Designing a minibinder against a bacterial UPF0033 domain-containing protein

This site on a bacterial UPF0033 domain-containing protein posed a problem of mixed chemistry. Methionines, prolines and tyrosines offered surface to bury, but they lay among charged side chains and beside a loop with exposed polar groups. A binder had to cover the greasy parts while leaving the polar ones either water or a partner. All structures and binding outcomes described here were computed rather than measured.

Target sequence: MLLDVRGETCPYPMKKAIEAMERLPIGEVLEVLVDHPPAIDTIRMAANRYGFRMDVEPAGSGEWRIYLRRDTMR

Starting binder, 84 residues: SNSFFEDEYDLNSIEDLKKVLDILAKEAEGKKKMKRLVKMLRRMVRKGTEESLLLVAAVIIEIQYHGGDDRLAERKLKILNELQ

At the start, the binder's fourth helix laid Leu54, Leu55, Ala57, Ala58 and Ile61 across a patch around the target's Pro11, Met14, Thr42 and Met45. Its fifth helix met the target between Thr9 and Lys15. Each variant was made from the best design so far, called the parent sequence, and compared with it.

For Glu62Ser, the model expected binding to rise. On the binder's fourth helix, the glutamate had hydrogen bonded to the backbone of target Cys10 and rested against both that residue and target His36. Serine kept only the packing on Cys10. Possibly the hydrogen bond had not repaid the cost of partly burying a carboxylate. The change was carried forward.

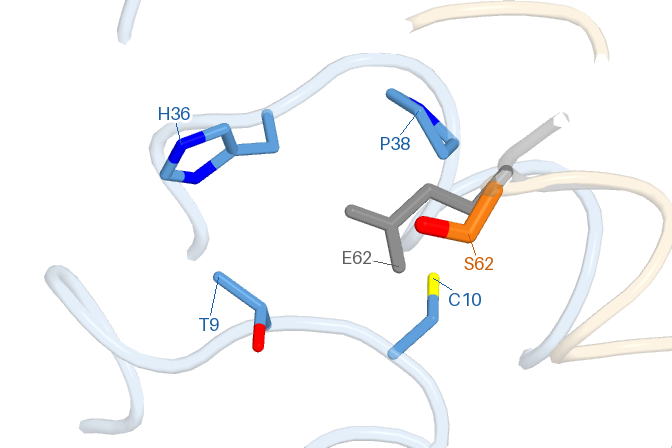
Glu62Ser is shown with the old side chain in gray, the new one in orange, and target Thr9, Cys10, His36 and Pro38 in blue. Here and below, any dashes link polar atoms that lie close in one sampled model; only those that persist from model to model count as bonds in the text.

The binder carrying Ile61Phe was predicted to underperform the parent sequence by a wide margin. Isoleucine, on the fourth helix, had lain against target Pro38, Asp41 and Thr42. The larger ring kept the latter two and exchanged Pro38 for the target's Met45. That shift may have suited this parent poorly, although the contacts alone did not explain so large a loss.

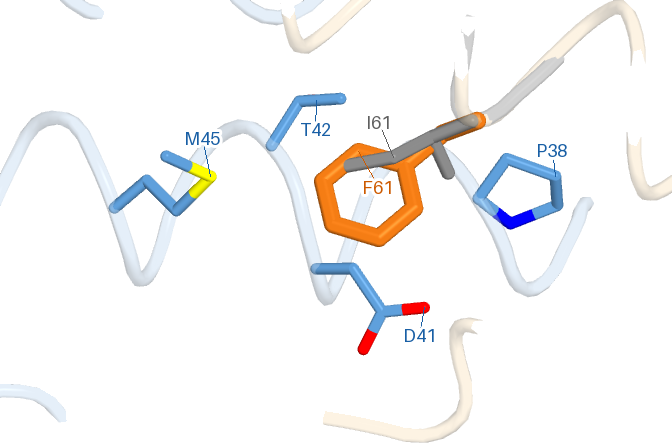
Ile61Phe is shown with target Pro38, Asp41, Thr42 and Met45.

The modelled grip of the Leu11Gly variant loosened greatly. This binder loop leucine had only grazed target Met45, and glycine made no lasting contact. So little interface was lost that the cause may have lain within the binder, where glycine would remove packing and free the backbone.

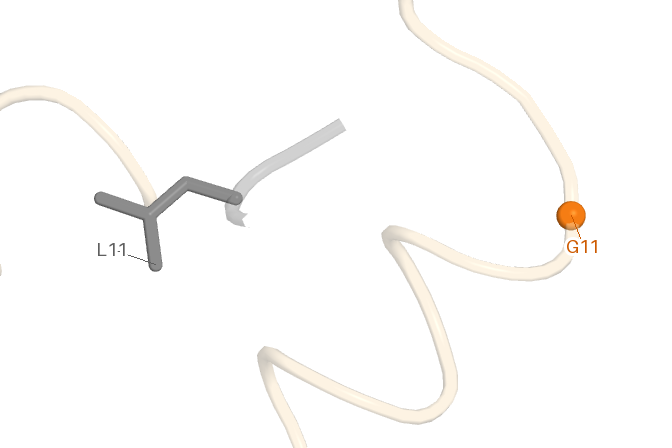
Leu11Gly is shown with the old binder laid onto the new pose and no target residue near enough to draw.

For Lys76Gln+Ile79Arg, the model expected stronger binding. Both positions sat on the binder's fifth helix. Gln76 preserved the lysine's hydrogen bond to the backbone of target Cys10 but gave up its packing there. Arg79 kept the isoleucine's contact with target Pro11, reached Tyr12, and hydrogen bonded to the target's Thr9 and Cys10 backbone. Arginine's greasy stem and polar tip plausibly suited this mixed surface, but the variant could not separate the two changes. Both were kept.

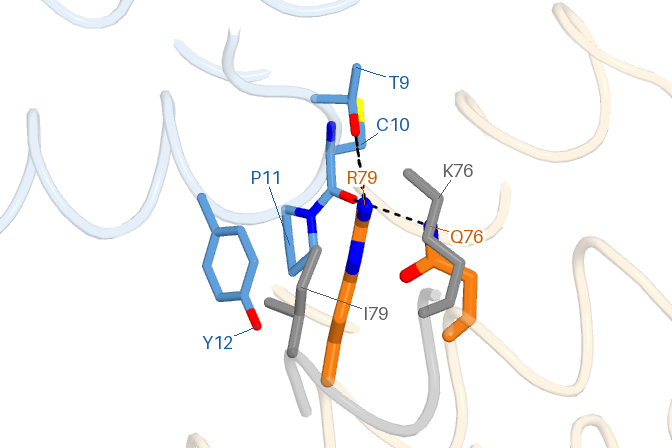
Lys76Gln+Ile79Arg is shown with target Thr9, Cys10, Pro11 and Tyr12.

With Ile61Leu, the binder fell short of the parent sequence in predicted binding. Isoleucine had sat firmly against target Pro38, Asp41 and Thr42, whereas leucine only brushed them. The two side chains have the same size, so moving the branch point away from the backbone probably spoiled the fit.

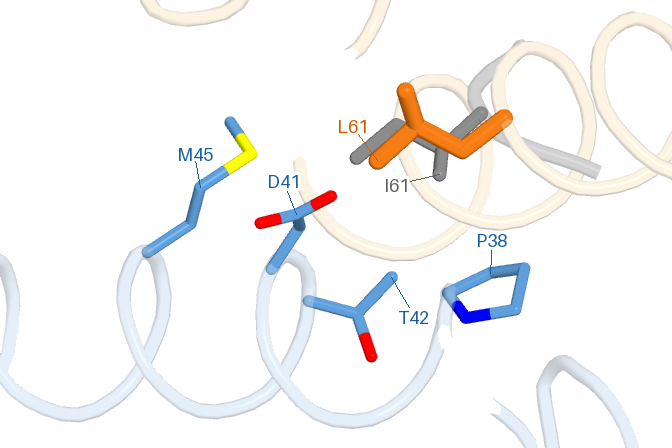
Ile61Leu is shown with target Pro38, Asp41, Thr42 and Met45.

The computed hold of the Leu11Met variant weakened sharply. In this parent the loop leucine lay against target Met45, and methionine did too. Elsewhere, binder Ala58 lost contact with target Pro11, while binder Glu50 gained polar bonds to target Arg49 and Tyr50. Taken with the glycine result, this suggested that leucine's particular shape helped to seat the binder.

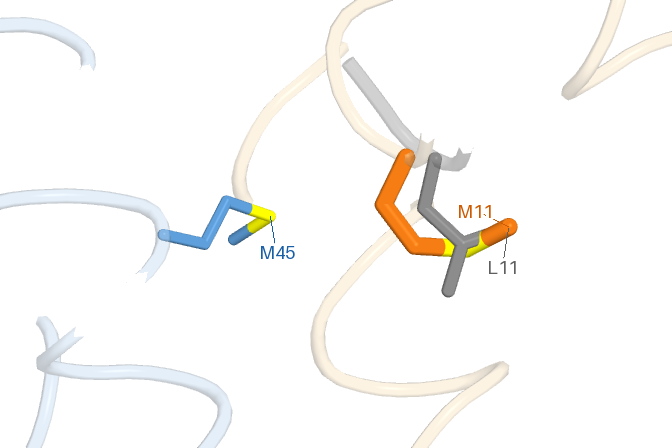
Leu11Met is shown with target Met45.

For Leu55Ala+Leu83Val, binding was expected to fall steeply. Leu55 on the binder's fourth helix had covered target Pro11 and Met14, and Leu83 on the fifth had covered target Tyr12 and Lys15. The variant could not be placed reliably on the target, so its contacts were unknown. Shortening both side chains probably removed needed hydrophobic surface, though neither could be blamed alone.

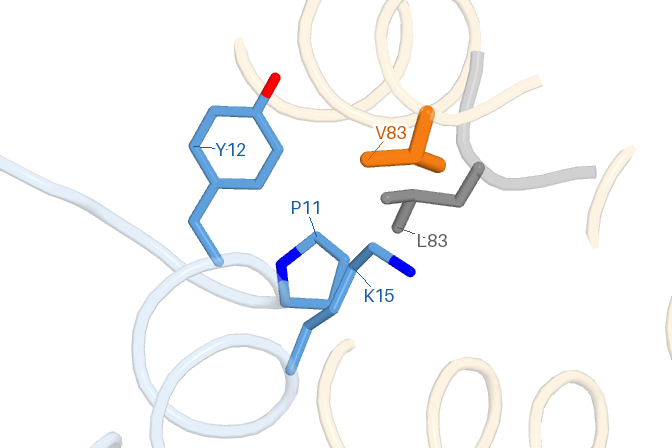
Leu83Val is shown with target Pro11, Tyr12 and Lys15.

The binder carrying His66Ala was predicted to bind far less well than the parent sequence. The histidine, on the fourth helix, had leaned on target His36. With alanine, no trustworthy bound arrangement emerged. The ring may have steadied this edge of the interface, but there were no new contacts against which to check that idea.

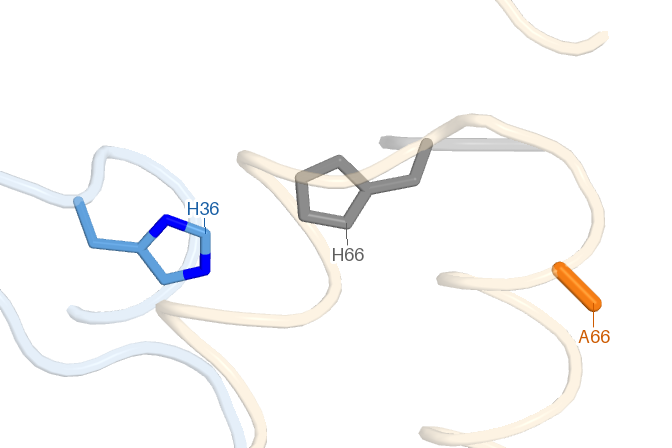
His66Ala is shown beside target His36, with the variant laid onto the earlier design's pose.

The predicted grip of the Leu55Trp variant slackened severely. Tryptophan stayed on target Pro11 but traded Met14 for Lys15. Binder Glu51 lost its salt bridge to that lysine, and binder Leu54 came away from target Met14 and Met45. The bulky ring appeared to have crowded its neighbors out of their contacts.

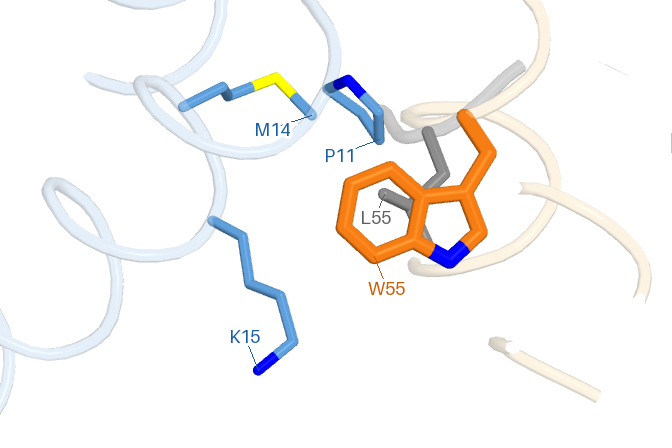
Leu55Trp is shown with target Pro11, Met14 and Lys15.

For Tyr65Val, the model expected a large drop in binding. The tyrosine, on the fourth helix, had spanned target His36, Pro37 and Pro38, while valine reached only Pro38. Binder Ile61 also lost touch with target Asp41 and Thr42. Aromatic faces sit well on proline rings, and valine was probably too short to replace that cover.

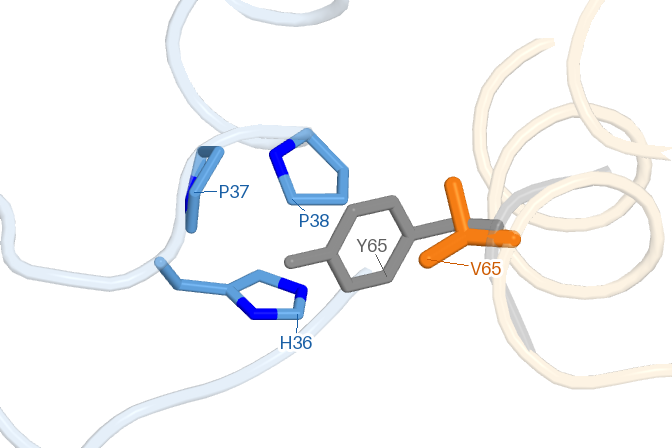
Tyr65Val is shown with target His36, Pro37 and Pro38.

With Leu83Ser, the binder trailed the parent sequence badly in computed binding. Leucine, near the end of the binder chain, had nestled against target Tyr12 and Lys15. Serine offered only a hydrogen bond to the lysine. Such a bond competes with water and was likely poor payment for the lost hydrophobic contact.

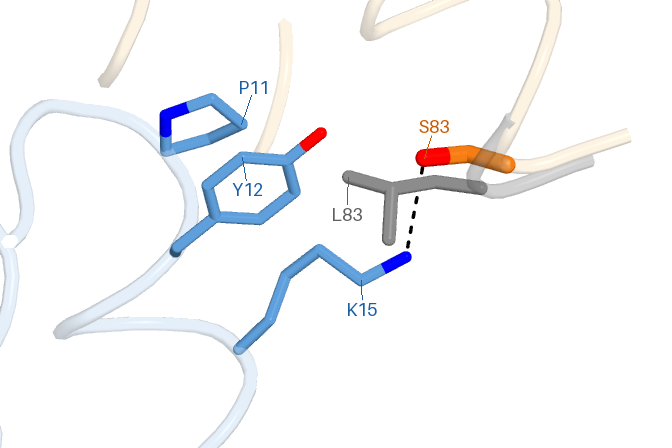
Leu83Ser is shown with target Pro11, Tyr12 and Lys15.

The modelled hold of the Arg79Met variant loosened greatly. Methionine still touched target Pro11, but the contact with target Tyr12 disappeared, as did the hydrogen bonds to the target's Thr9 and Cys10 backbone. Because binder Gln76 was unchanged, this variant isolated the arginine and suggested that its reach and hydrogen bond donors both mattered.

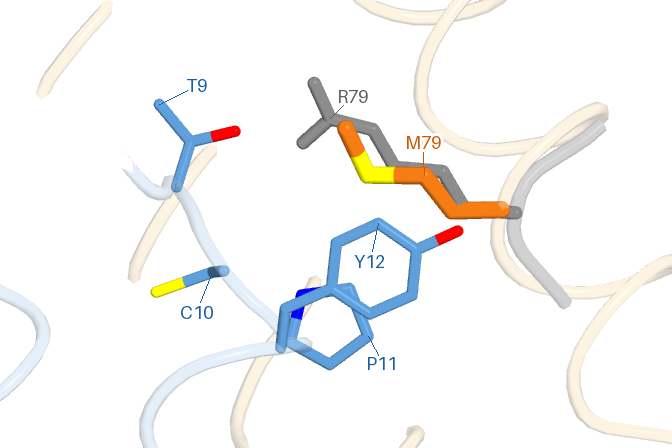
Arg79Met is shown with target Thr9, Cys10, Pro11 and Tyr12.

For Ser52Asp, the model expected binding to fall. Neither residue at this fourth-helix position made a stable contact with the target. Binder Leu11 and Ala58 lost their contacts with target Met45 and Pro11 respectively, while binder Glu50 and Tyr65 gained polar bonds to target Arg49 and Asp41. The effect was presumably indirect, and the contacts did not settle its cause.

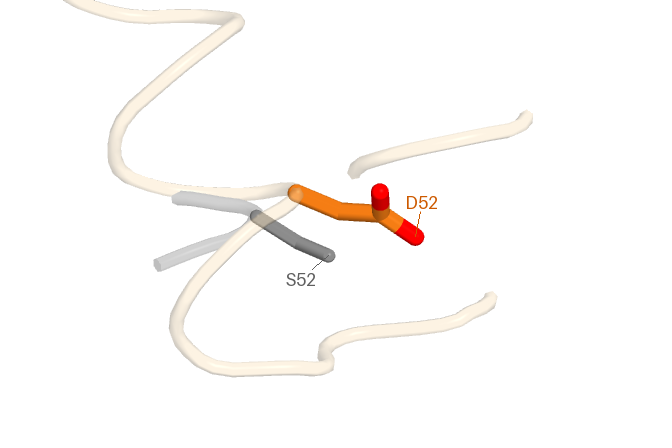
Ser52Asp is shown with no target residue near enough to draw.

The binder carrying Glu50Thr was predicted to outperform the parent sequence. Early in the fourth helix, the parent's glutamate had rested on target Arg49 without a steady salt bridge. Threonine lay against both Arg49 and the target's Tyr50. A compact, uncharged side chain may have suited the arginine stem and tyrosine ring better than a flexible acid whose polar bonds had come and gone between variants. The change was carried forward.

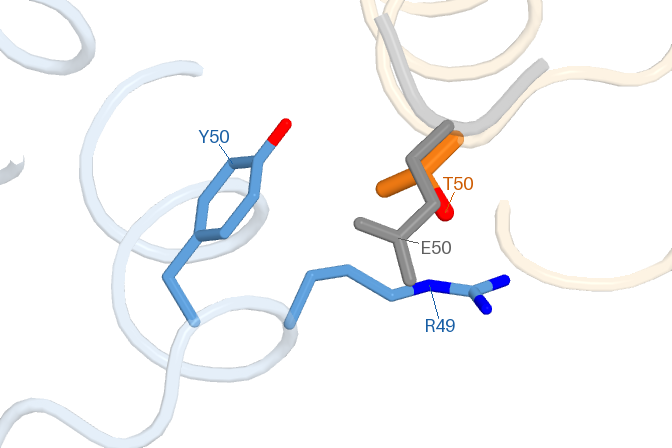
Glu50Thr is shown with target Arg49 and Tyr50.

The predicted grip of the Glu6Ser variant neither tightened nor loosened appreciably. The glutamate, on the binder's first helix, had touched target Asp41, placing two negative charges close together. Serine made no lasting contact, and binder His66 lost its contact with target His36. Relief from repulsion may have been small or offset by lost packing. The parent sequence was retained.

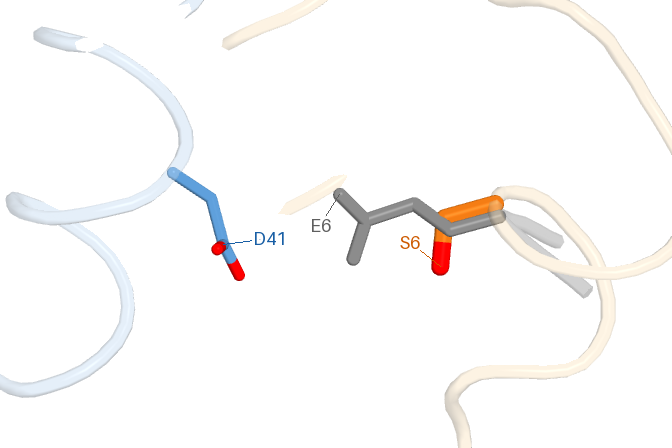
Glu6Ser is shown with target Asp41.

For Leu55Ile+Arg79Trp, the model expected much weaker binding. Isoleucine kept the leucine's contacts with target Pro11 and Met14. Tryptophan covered target Pro11, Tyr12 and Lys15 but made none of arginine's hydrogen bonds to target Thr9 and Cys10. Binder Glu82 and Leu83 also lost their contacts with target Tyr12. The missing hydrogen bonds echoed Arg79Met, although a cost from Leu55Ile could not be excluded.

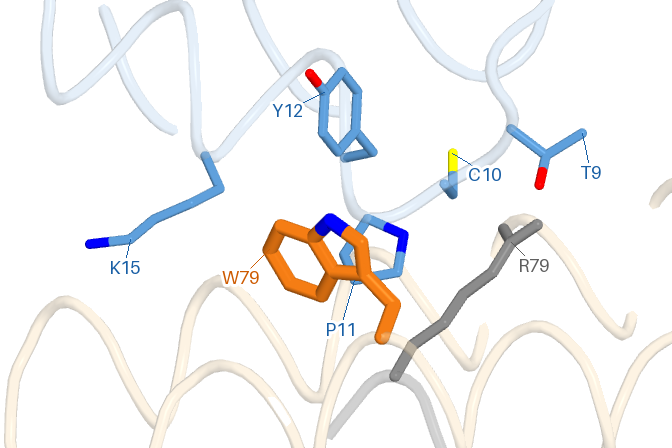
Arg79Trp is shown with target Thr9, Cys10, Pro11, Tyr12 and Lys15.

Made again in the current parent sequence, Ile61Phe roughly matched it in predicted binding. Isoleucine had touched target Pro38 and Thr42, and the ring again met target Asp41, Thr42 and Met45. Binder Arg79 lost its bond to the backbone of target Thr9. The ring's contacts were the same as in its earlier, costly appearance, so the changes adopted since may have made the interface more tolerant. Isoleucine stayed.

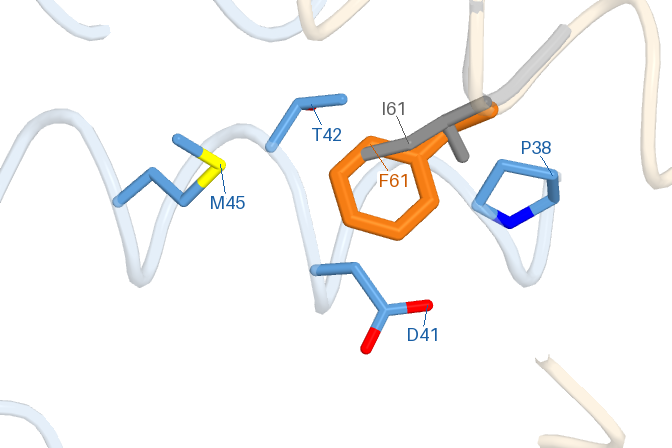
Ile61Phe is shown beside target Pro38, Asp41, Thr42 and Met45.

The computed grip of the Glu29Arg variant stayed about the same. This binder loop position had no steady contact with the target before or after, which probably explained why reversing its charge mattered little. The change was not kept.

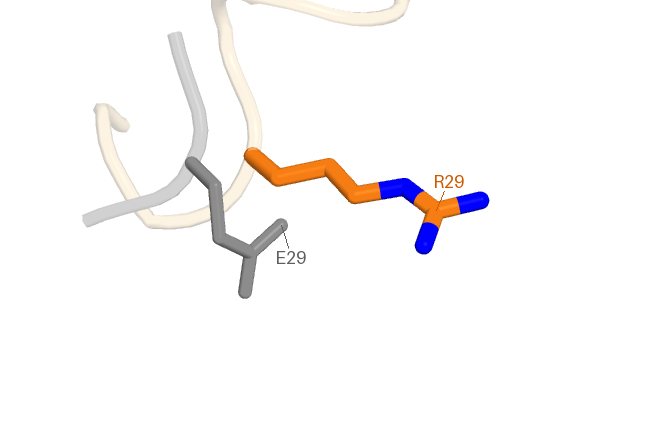
Glu29Arg is shown with no target residue close enough to include.

The best design overall carried Glu50Thr+Glu62Ser+Lys76Gln+Ile79Arg. It was predicted to bind far better than the starting binder, and its interface was modelled with confidence.

Final binder: SNSFFEDEYDLNSIEDLKKVLDILAKEAEGKKKMKRLVKMLRRMVRKGTTESLLLVAAVIISIQYHGGDDRLAERQLKRLNELQ

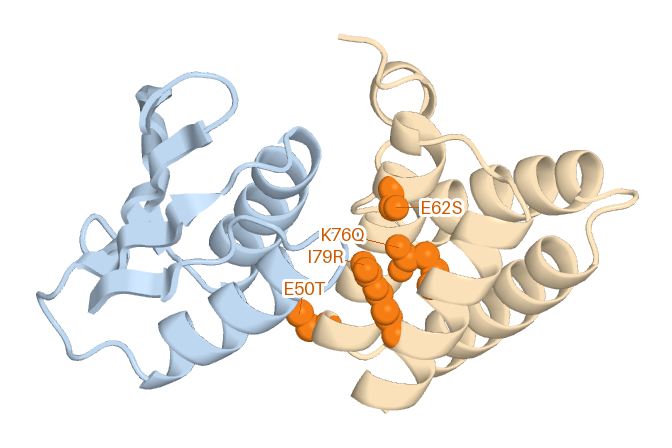
The whole final complex is shown with the target in pale blue, the binder in pale orange, and side chains that differ from the start as orange spheres.

The predictions favored a closely fitted hydrophobic center, with binder Leu54, Leu55, Ala57, Ala58 and Ile61 over the target's Pro11, Met14, Pro38, Thr42 and Met45. Around it they favored rings at binder positions 65 and 66 against the target stretch from His36 to Pro38, leucine at 83 against target Tyr12 and Lys15, and leucine at loop position 11. Toward the target's Thr9 and Cys10, the clearest preference was for binder Arg79, which both packed and donated hydrogen bonds, accompanied by Gln76. Small neutral side chains did better than glutamate at binder positions 50 and 62.

The predictions argued against trimming the binder's contacting leucines and rings, placing tryptophan at 55, using a hydrophobic residue at 79, or putting aspartate at 52. Position 61 preferred isoleucine to leucine and tolerated phenylalanine only in the later background. Added hydrogen bonds and salt bridges did not rescue variants that lost packing, so the predictions favored polar contacts that left the hydrophobic fit intact.